Scientist: The target is symmetrical bis(5'-nucleosyl)-tetraphosphatase from Actinomycetota: MSARVGGELLRRIEADVREHLAEKPRRLAHTLSVAECAESLARSYGVDPALARAAGLLHDWDKADRPEELVTRAREAGVDLGVDLDLVRPLLHGILAARELPERYPELPEEVFRAIEVHTTAAKRMSALDMVVFVADGIEPLRPSTPGIEAVRSLVGRASLEDLFWMSFTGGIEYVIEGGRYLYPGTVDVYNSIAARRARR

The starting design is an 83-residue minibinder: SDKTPQELAREFLRAVSNPIMYDELDDLFDAMTPEEIKEWFRRYRRAMREAAGPDADAAEARFLSDMRSLDGPETFADAYAAS

Folding the sequences together gives this model.
Amino acid sequence: MSARVGGELLRRIEADVREHLAEKPRRLAHTLSVAECAESLARSYGVDPALARAAGLLHDWDKADRPEELVTRAREAGVDLGVDLDLVRPLLHGILAARELPERYPELPEEVFRAIEVHTTAAKRMSALDMVVFVADGIEPLRPSTPGIEAVRSLVGRASLEDLFWMSFTGGIEYVIEGGRYLYPGTVDVYNSIAARRARR
Amino acid sequence: SDKTPQELAREFLRAVSNPIMYDELDDLFDAMTPEEIKEWFRRYRRAMREAAGPDADAAEARFLSDMRSLDGPETFADAYAAS
């Protein structure tokens, strides 16, 4: 049974993250900003703020490794995304962290690691915690002030969490396309599943 | 190598204005020392100014203005200015 997530555990997690990402100051700044943003979003939308902060602090844990090292580790761990893992390097750190962190933090409930896992890929069914972390990662104050990001920021507290997630998720797909990056087929499957569900509303 | 200063500036601004590519730039700079970052921007600035020729001051001013309009508080524009 998980213990309740309290301030002492959160302080330990933050100290661990500051040490783990010490050589990556921009990544660390982003990580701390996501944790703060996720906690604030959680309060606004009735999600557990301590779980949101923990997920935010840990979501980029495996960004401590180089991308090519993550591909090697994902292959060794048997990660199967249905495509060559070299094509989807940006998605691997959440998946690997979700597999590795439960042993390090047995005090955290499984839903925290789930939120970390899907913060890159999304999923056909997203919990409120999953959506908070996904949105926070996309809009935290250190992100560039693009029109898409500013639009989501302006709607916090005014739009539903599901709508903020949809805007952030579809915006991310647009950025993949604009950047000429490989579009993971699993992301398209998630998009179509959610779009079909939204059309029946 | 054969790109105009406008093409070079557009490519960097596109990267700064796309959150996925921005994230890649953050990771690149995290792998560098502060002096390496300054040197990276000095080389970029030199190439841009050489390609712009007599318009170099105006091209640089426009580029910095465009970068600052997109960046947050801890920005690539600040790193550029420090180079």
């Amino acid at each position: 049974m998980s213990a309740r997530v309290g301030g002492e555990l959160l302080r330990r997690i933050e100290a661990d993250v500051r040490e783990h990402l010490a050589e990556k100051p921009r990544r660390l700044a982003h990580t701390l900003s996501v944790a703060e943003c996720a906690e604030s979003l959680a309060r606004s939308y009735g999600v557990d703020p301590a779980l949101a902060r923990a997920a935010g602090l840990l979501h980029d844990w495996d960004k401590a490794d180089r991308p090519e090292e993550l591909v090697t580790r994902a292959r060794e761990a048997g990660v199967d995304l249905g495509v060559d893992l070299d094509l989807v390097r940006p998605l691997l750190h959440g998946i690997l962290a979700a597999r590795e962190l439960p042993e390090r933090y047995p005090e955290l409930p499984e839903e925290v690691f789930r939120a970390i896992e899907v913060h890159t890929t999304a999923a056909k069914r997203m919990s409120a915690l999953d959506m908070v972390v996904f949105v926070a990662d996309g809009i935290e104050p250190l992100r560039p002030s693009t029109p898409g990001i500013e639009a989501v920021r302006s709607l916090v507290g005014r739009a539903s969490l599901e709508d903020l997630f949809w805007m952030s998720f579809t915006g991310g797909i647009e950025y993949v396309i604009e950047g000429g990056r490989y579009l993971y087929p699993g992301t398209v499957d998630v998009y179509n599943s959610i779009a079909a569900r939204r059309a029946r509303r | 190598s054969d790109k105009t200063p406008q093409e070079l500036a557009r490519e960097f601004l596109r990267a700064v204005s796309n959150p996925i590519m921005y994230d890649e730039l953050d990771d690149l700079f995290d792998a560098m020392t502060p002096e390496e970052i300054k040197e990276w921007f000095r080389r970029y600035r030199r190439a841009m100014r050489e390609a712009a020729g007599p318009d170099a001051d105006a091209a640089e001013a426009r580029f910095l203005s465009d970068m600052r309009s997109l960046d947050g508080p801890e920005t690539f524009a600040d790193a550029y200015a420090a180079s």

How does it sit?

Colleague: Mainly on its second helix. Binder Asp23, Glu24, Asp26 and Asp27 form salt bridges with a basic patch of target Arg26, Arg27, Lys63, Arg143 and Arg181, while binder Asn18, Pro19 and Ile20 rest against target Tyr175. The structures and every edit's effects are computed predictions, not measurements.

Scientist: In the first trial, how does A79E fare against the start?

Colleague: It is predicted to fare far worse. Binder Ala79, in helix 5, has no steady target contact, and the variant cannot be placed reliably, so contacts don't explain this.

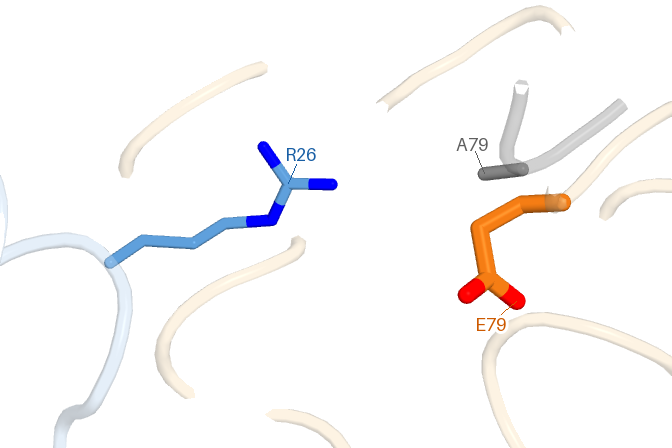
A79E laid onto the earlier pose near target Arg26, with the old side chain gray, the new orange and target residues blue. Only one of the repeated predictions is pictured each time, with dashes for its possible hydrogen bonds; the discussion ignores those that don't recur across predictions.

Scientist: With N18Y, does the binder hold on any differently?

Colleague: Yes, its predicted hold is far poorer, with no dependable pose. Binder loop residue Asn18 hydrogen-bonds to target Tyr175's backbone, which the much longer tyrosine probably cannot do.

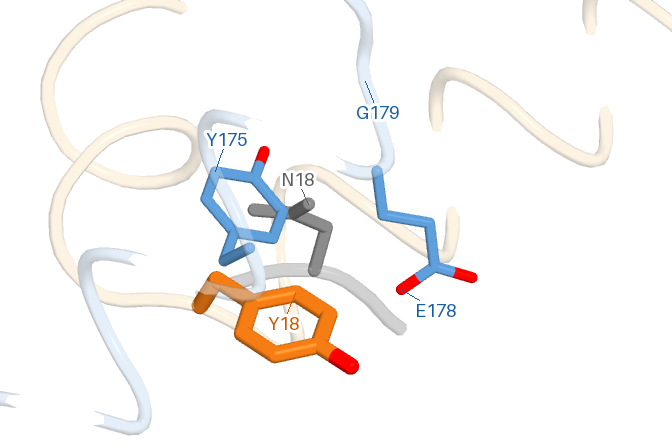
N18Y beside target Tyr175, Glu178 and Gly179.

Scientist: If we make D27W, E74Q and F76D, do we lose affinity?

Colleague: Yes, predicted affinity falls sharply, and placement becomes uncertain. Binder Asp27 pairs with target Arg27 and Lys63. In binder helix 5, Phe76 leans on target Arg26, while Glu74 lacks steady contact. No single edit can be blamed.

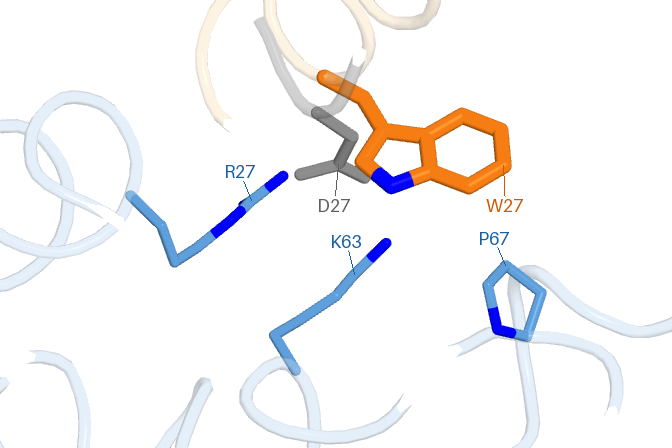
D27W laid onto the earlier pose near target Arg27, Lys63 and Pro67.

Scientist: Is F76P a stronger binder than the incumbent, or a weaker one?

Colleague: A far weaker one in prediction, without a settled pose. Proline removes the ring that meets target Arg26 and may distort helix 5.

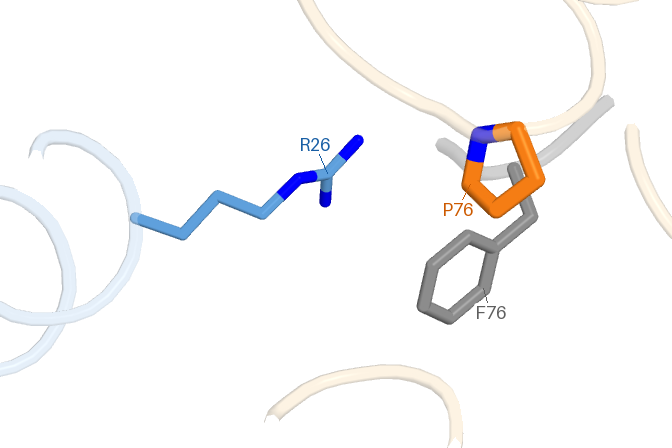
F76P laid onto the earlier pose near target Arg26.

Scientist: How does the trial combining I20E, Y22F and F29L fare?

Colleague: Far worse, as modelled, with no reliable placement. In the incumbent's helix 2, Ile20 touches target Tyr175 and Val176, Tyr22 meets target Pro144, and Phe29 grazes target Arg26. Putting charge into Ile20's hydrophobic contact is a plausible, unproven cause.

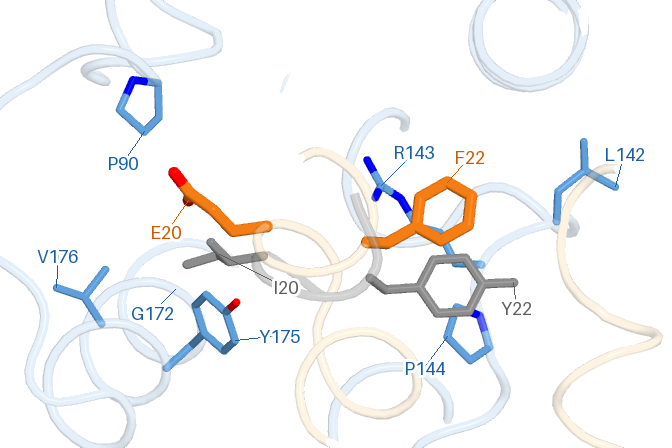
I20E and Y22F near target Pro144, Tyr175 and Val176.

Scientist: Does E24F change the binder's hold?

Colleague: Yes, it is predicted to lose hold badly, leaving no clear pose. Phenylalanine cannot replace binder Glu24's salt bridge to target Arg181, which probably matters.

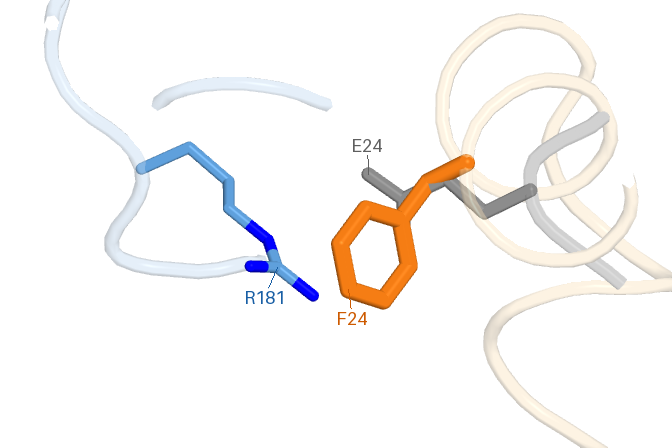
E24F beside target Arg181.

Scientist: Does D26I cost affinity?

Colleague: No, predicted affinity rises, making this the incumbent. Binder position 26 trades its salt bridge with target Arg26 for packing against both Arg26 and Arg27, whose hydrocarbon stems may suit isoleucine. Binder Asp23 gains a backbone hydrogen bond to target Arg27, while binder Phe76 loses its contact.

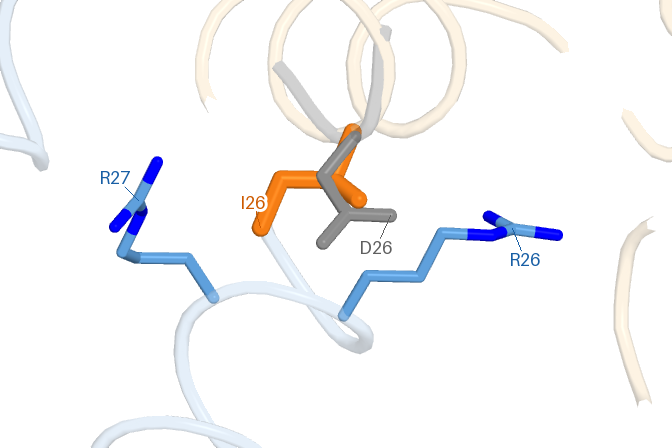
D26I beside target Arg26 and Arg27.

Scientist: Is D23Y stronger or weaker than that incumbent?

Colleague: Far weaker, by prediction, with no trustworthy pose. Binder Asp23 bridges target Arg27 and Arg143, and a bulky, neutral ring presumably cannot substitute.

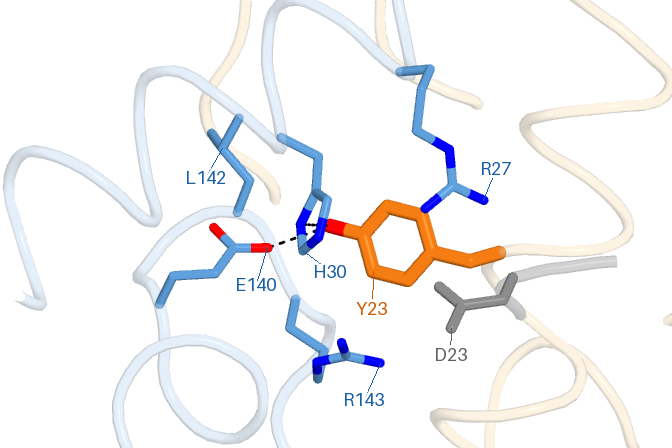
D23Y near target Arg27, His30 and Arg143.

Scientist: How do R14H and D71L fare together?

Colleague: They are predicted to fare better, and both are kept. In binder helix 1, Arg14 hydrogen-bonds to target Glu178's backbone; His14 both bonds with and packs against that residue. Binder Asn18 also bonds to it, and binder Met21 gains target Gly179 and Arg181. In helix 4, position 71 shifts from grazing target Ser145 to grazing Arg26, and binder Leu70 loses its backbone bond to Ser145. Neither edit's share is isolated.

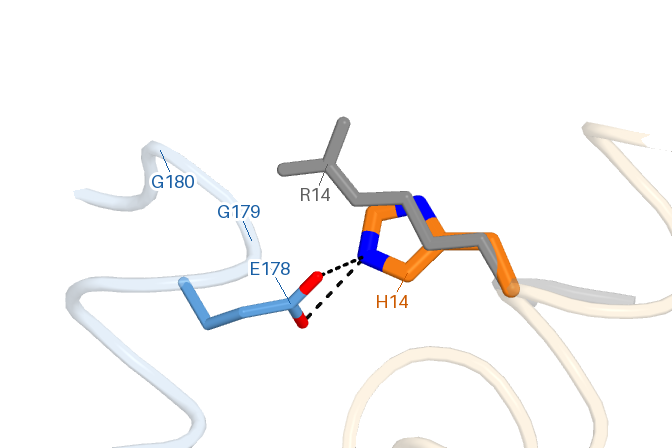
R14H near target Glu178, Gly179 and Gly180.

Scientist: With Y22F alone, is the hold any different?

Colleague: Not really; the predicted hold is similar, and the incumbent stays. Binder position 22 loses its hydrogen bond to target Leu142's backbone and its Arg143 contact but keeps Pro144, suggesting the hydroxyl is dispensable.

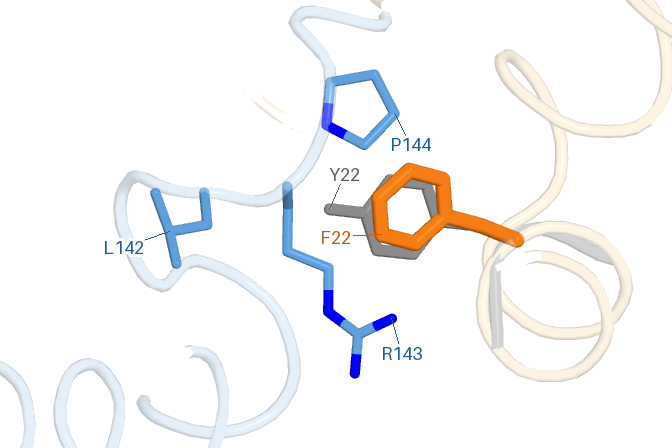
Y22F beside target Leu142, Arg143 and Pro144.

Scientist: If we make V16F, Y22Q and T75A, do we lose affinity?

Colleague: No, we gain predicted affinity, and all three carry forward. Binder Phe16, in helix 1, presses on target Pro144, which valine only brushed. Binder Gln22 keeps contact with that proline and bonds to its backbone instead of Leu142's. In helix 5, Ala75 gives up threonine's hydrogen bond to target Arg26. Binder Pro19 gains target Arg143, while binder His14 and Asn18 lose hydrogen bonds. This trial cannot apportion credit.

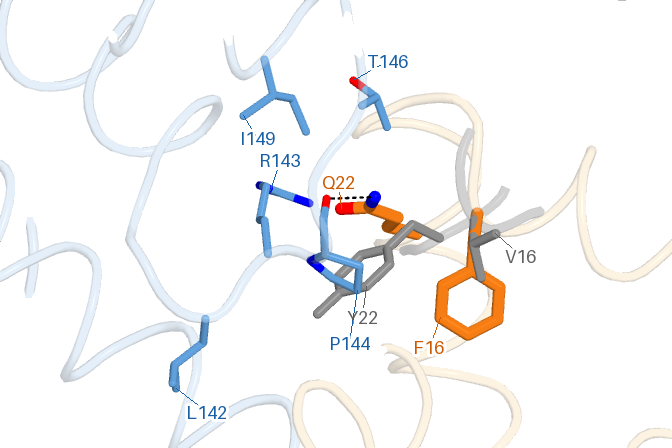
Y22Q and V16F near target Leu142, Pro144 and Thr146.

Scientist: Does D27W alone give a stronger binder or a weaker one?

Colleague: A far weaker one, as computed. Tryptophan lies against target Lys63, Pro67 and Leu70 and bonds to Asp65's backbone, but that apparently cannot repay the lost salt bridges to target Arg27 and Lys63.

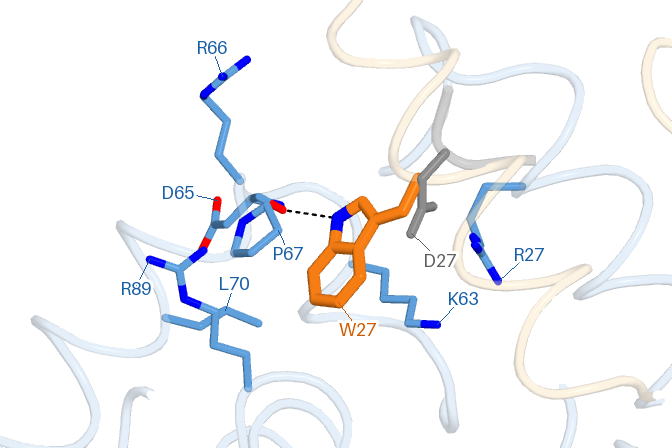
D27W among target Arg27, Lys63, Asp65, Pro67 and Leu70.

Scientist: How does F29V compare with the incumbent?

Colleague: It is predicted to fare about equally and is not kept. Either side chain rests on target Arg26, so the ring seems unnecessary.

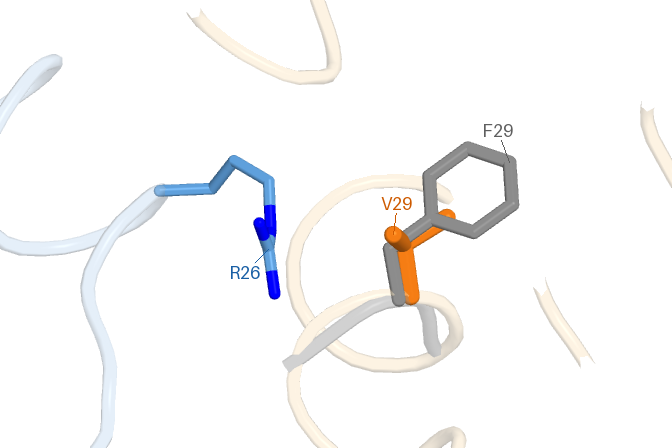
F29V beside target Arg26.

Scientist: If we swap in F16V, does the hold change?

Colleague: Yes, it is predicted to hold better, so valine returns. Binder position 16 leaves target Pro144 and merely skims Thr146, while binder Leu70 picks up that proline. The earlier gain therefore seems to come from Y22Q, T75A or both.

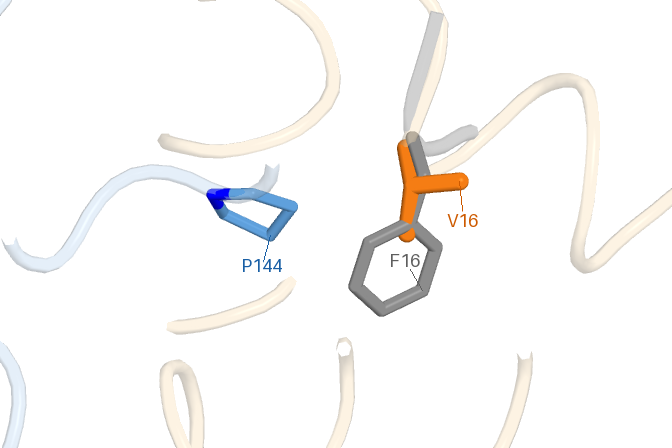
F16V near target Pro144.

Scientist: Do N18L and D30W together cost affinity?

Colleague: Yes, predicted affinity drops steeply. Binder Leu18 still touches target Tyr175 and adds Gly171. Binder Asp30, in helix 2, bonds to the backbones of target Arg26 and Arg27 and pairs with Arg26's charge; tryptophan instead bonds to target Glu23's backbone. Losing that anchor may explain the drop, though neither edit is isolated.

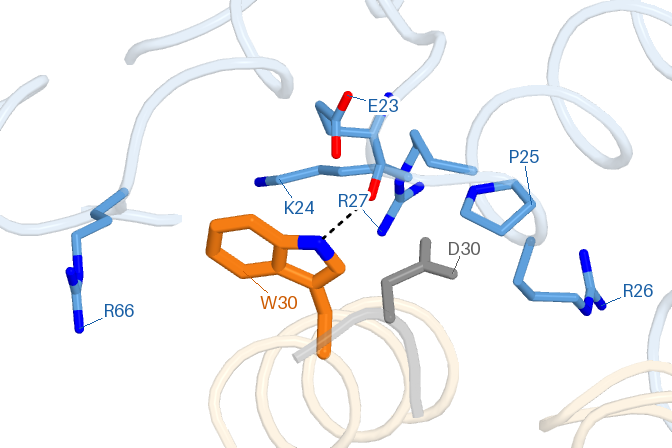
D30W near target Glu23, Lys24, Arg26 and Arg27.

Scientist: Is the variant with N18L, D23A and L70F stronger or weaker?

Colleague: Far weaker in prediction. Binder Ala23 loses the salt bridges to target Arg27 and Arg143, Leu18 only grazes target Tyr175, and Phe70 retains leucine's contact with target Pro144. Lost charge would fit the D23Y result, but the other edits may contribute.

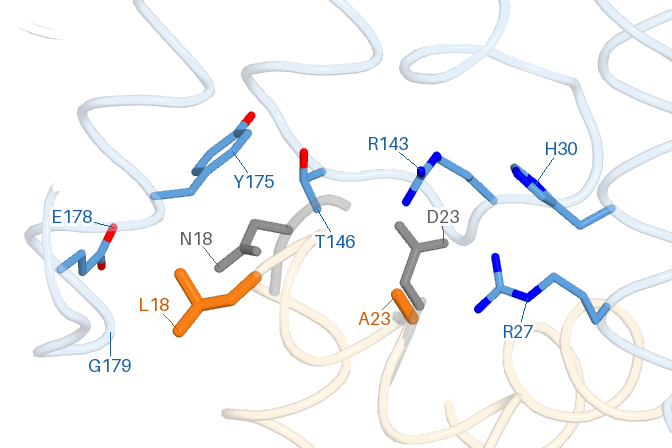
D23A and N18L near target Arg27, Arg143 and Tyr175.

Scientist: Which design is best overall?

Colleague: The one carrying R14H, Y22Q, D26I, D71L and T75A, predicted to be far better than the start, with a confidently modelled interface: SDKTPQELAREFLHAVSNPIMQDELIDLFDAMTPEEIKEWFRRYRRAMREAAGPDADAAEARFLSDMRSLLGPEAFADAYAAS

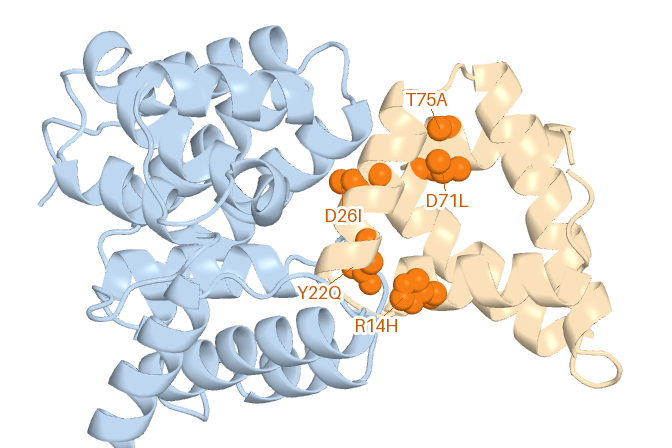
The final complex, target pale blue and binder pale orange, with side chains differing from the start as orange spheres.

Scientist: What does this target want from a binder?

Colleague: The predictions favor an acidic helix facing its basic patch: binder Asp23 for target Arg27 and Arg143, Glu24 for target Arg181, Asp27 for target Arg27 and Lys63, and probably Asp30 for the target backbone at Arg26 and Arg27. At binder position 26, however, they prefer hydrophobic isoleucine to aspartate.

Alongside, they favor keeping binder Asn18 and Pro19 against target Tyr175, and probably a nonpolar residue at 20. Binder Gln22 and Leu70 cover target Pro144, with valine preferred to phenylalanine at binder position 16. They disfavor aromatic replacements for Asn18 or the anchoring acids, proline at 76, and glutamate at 79.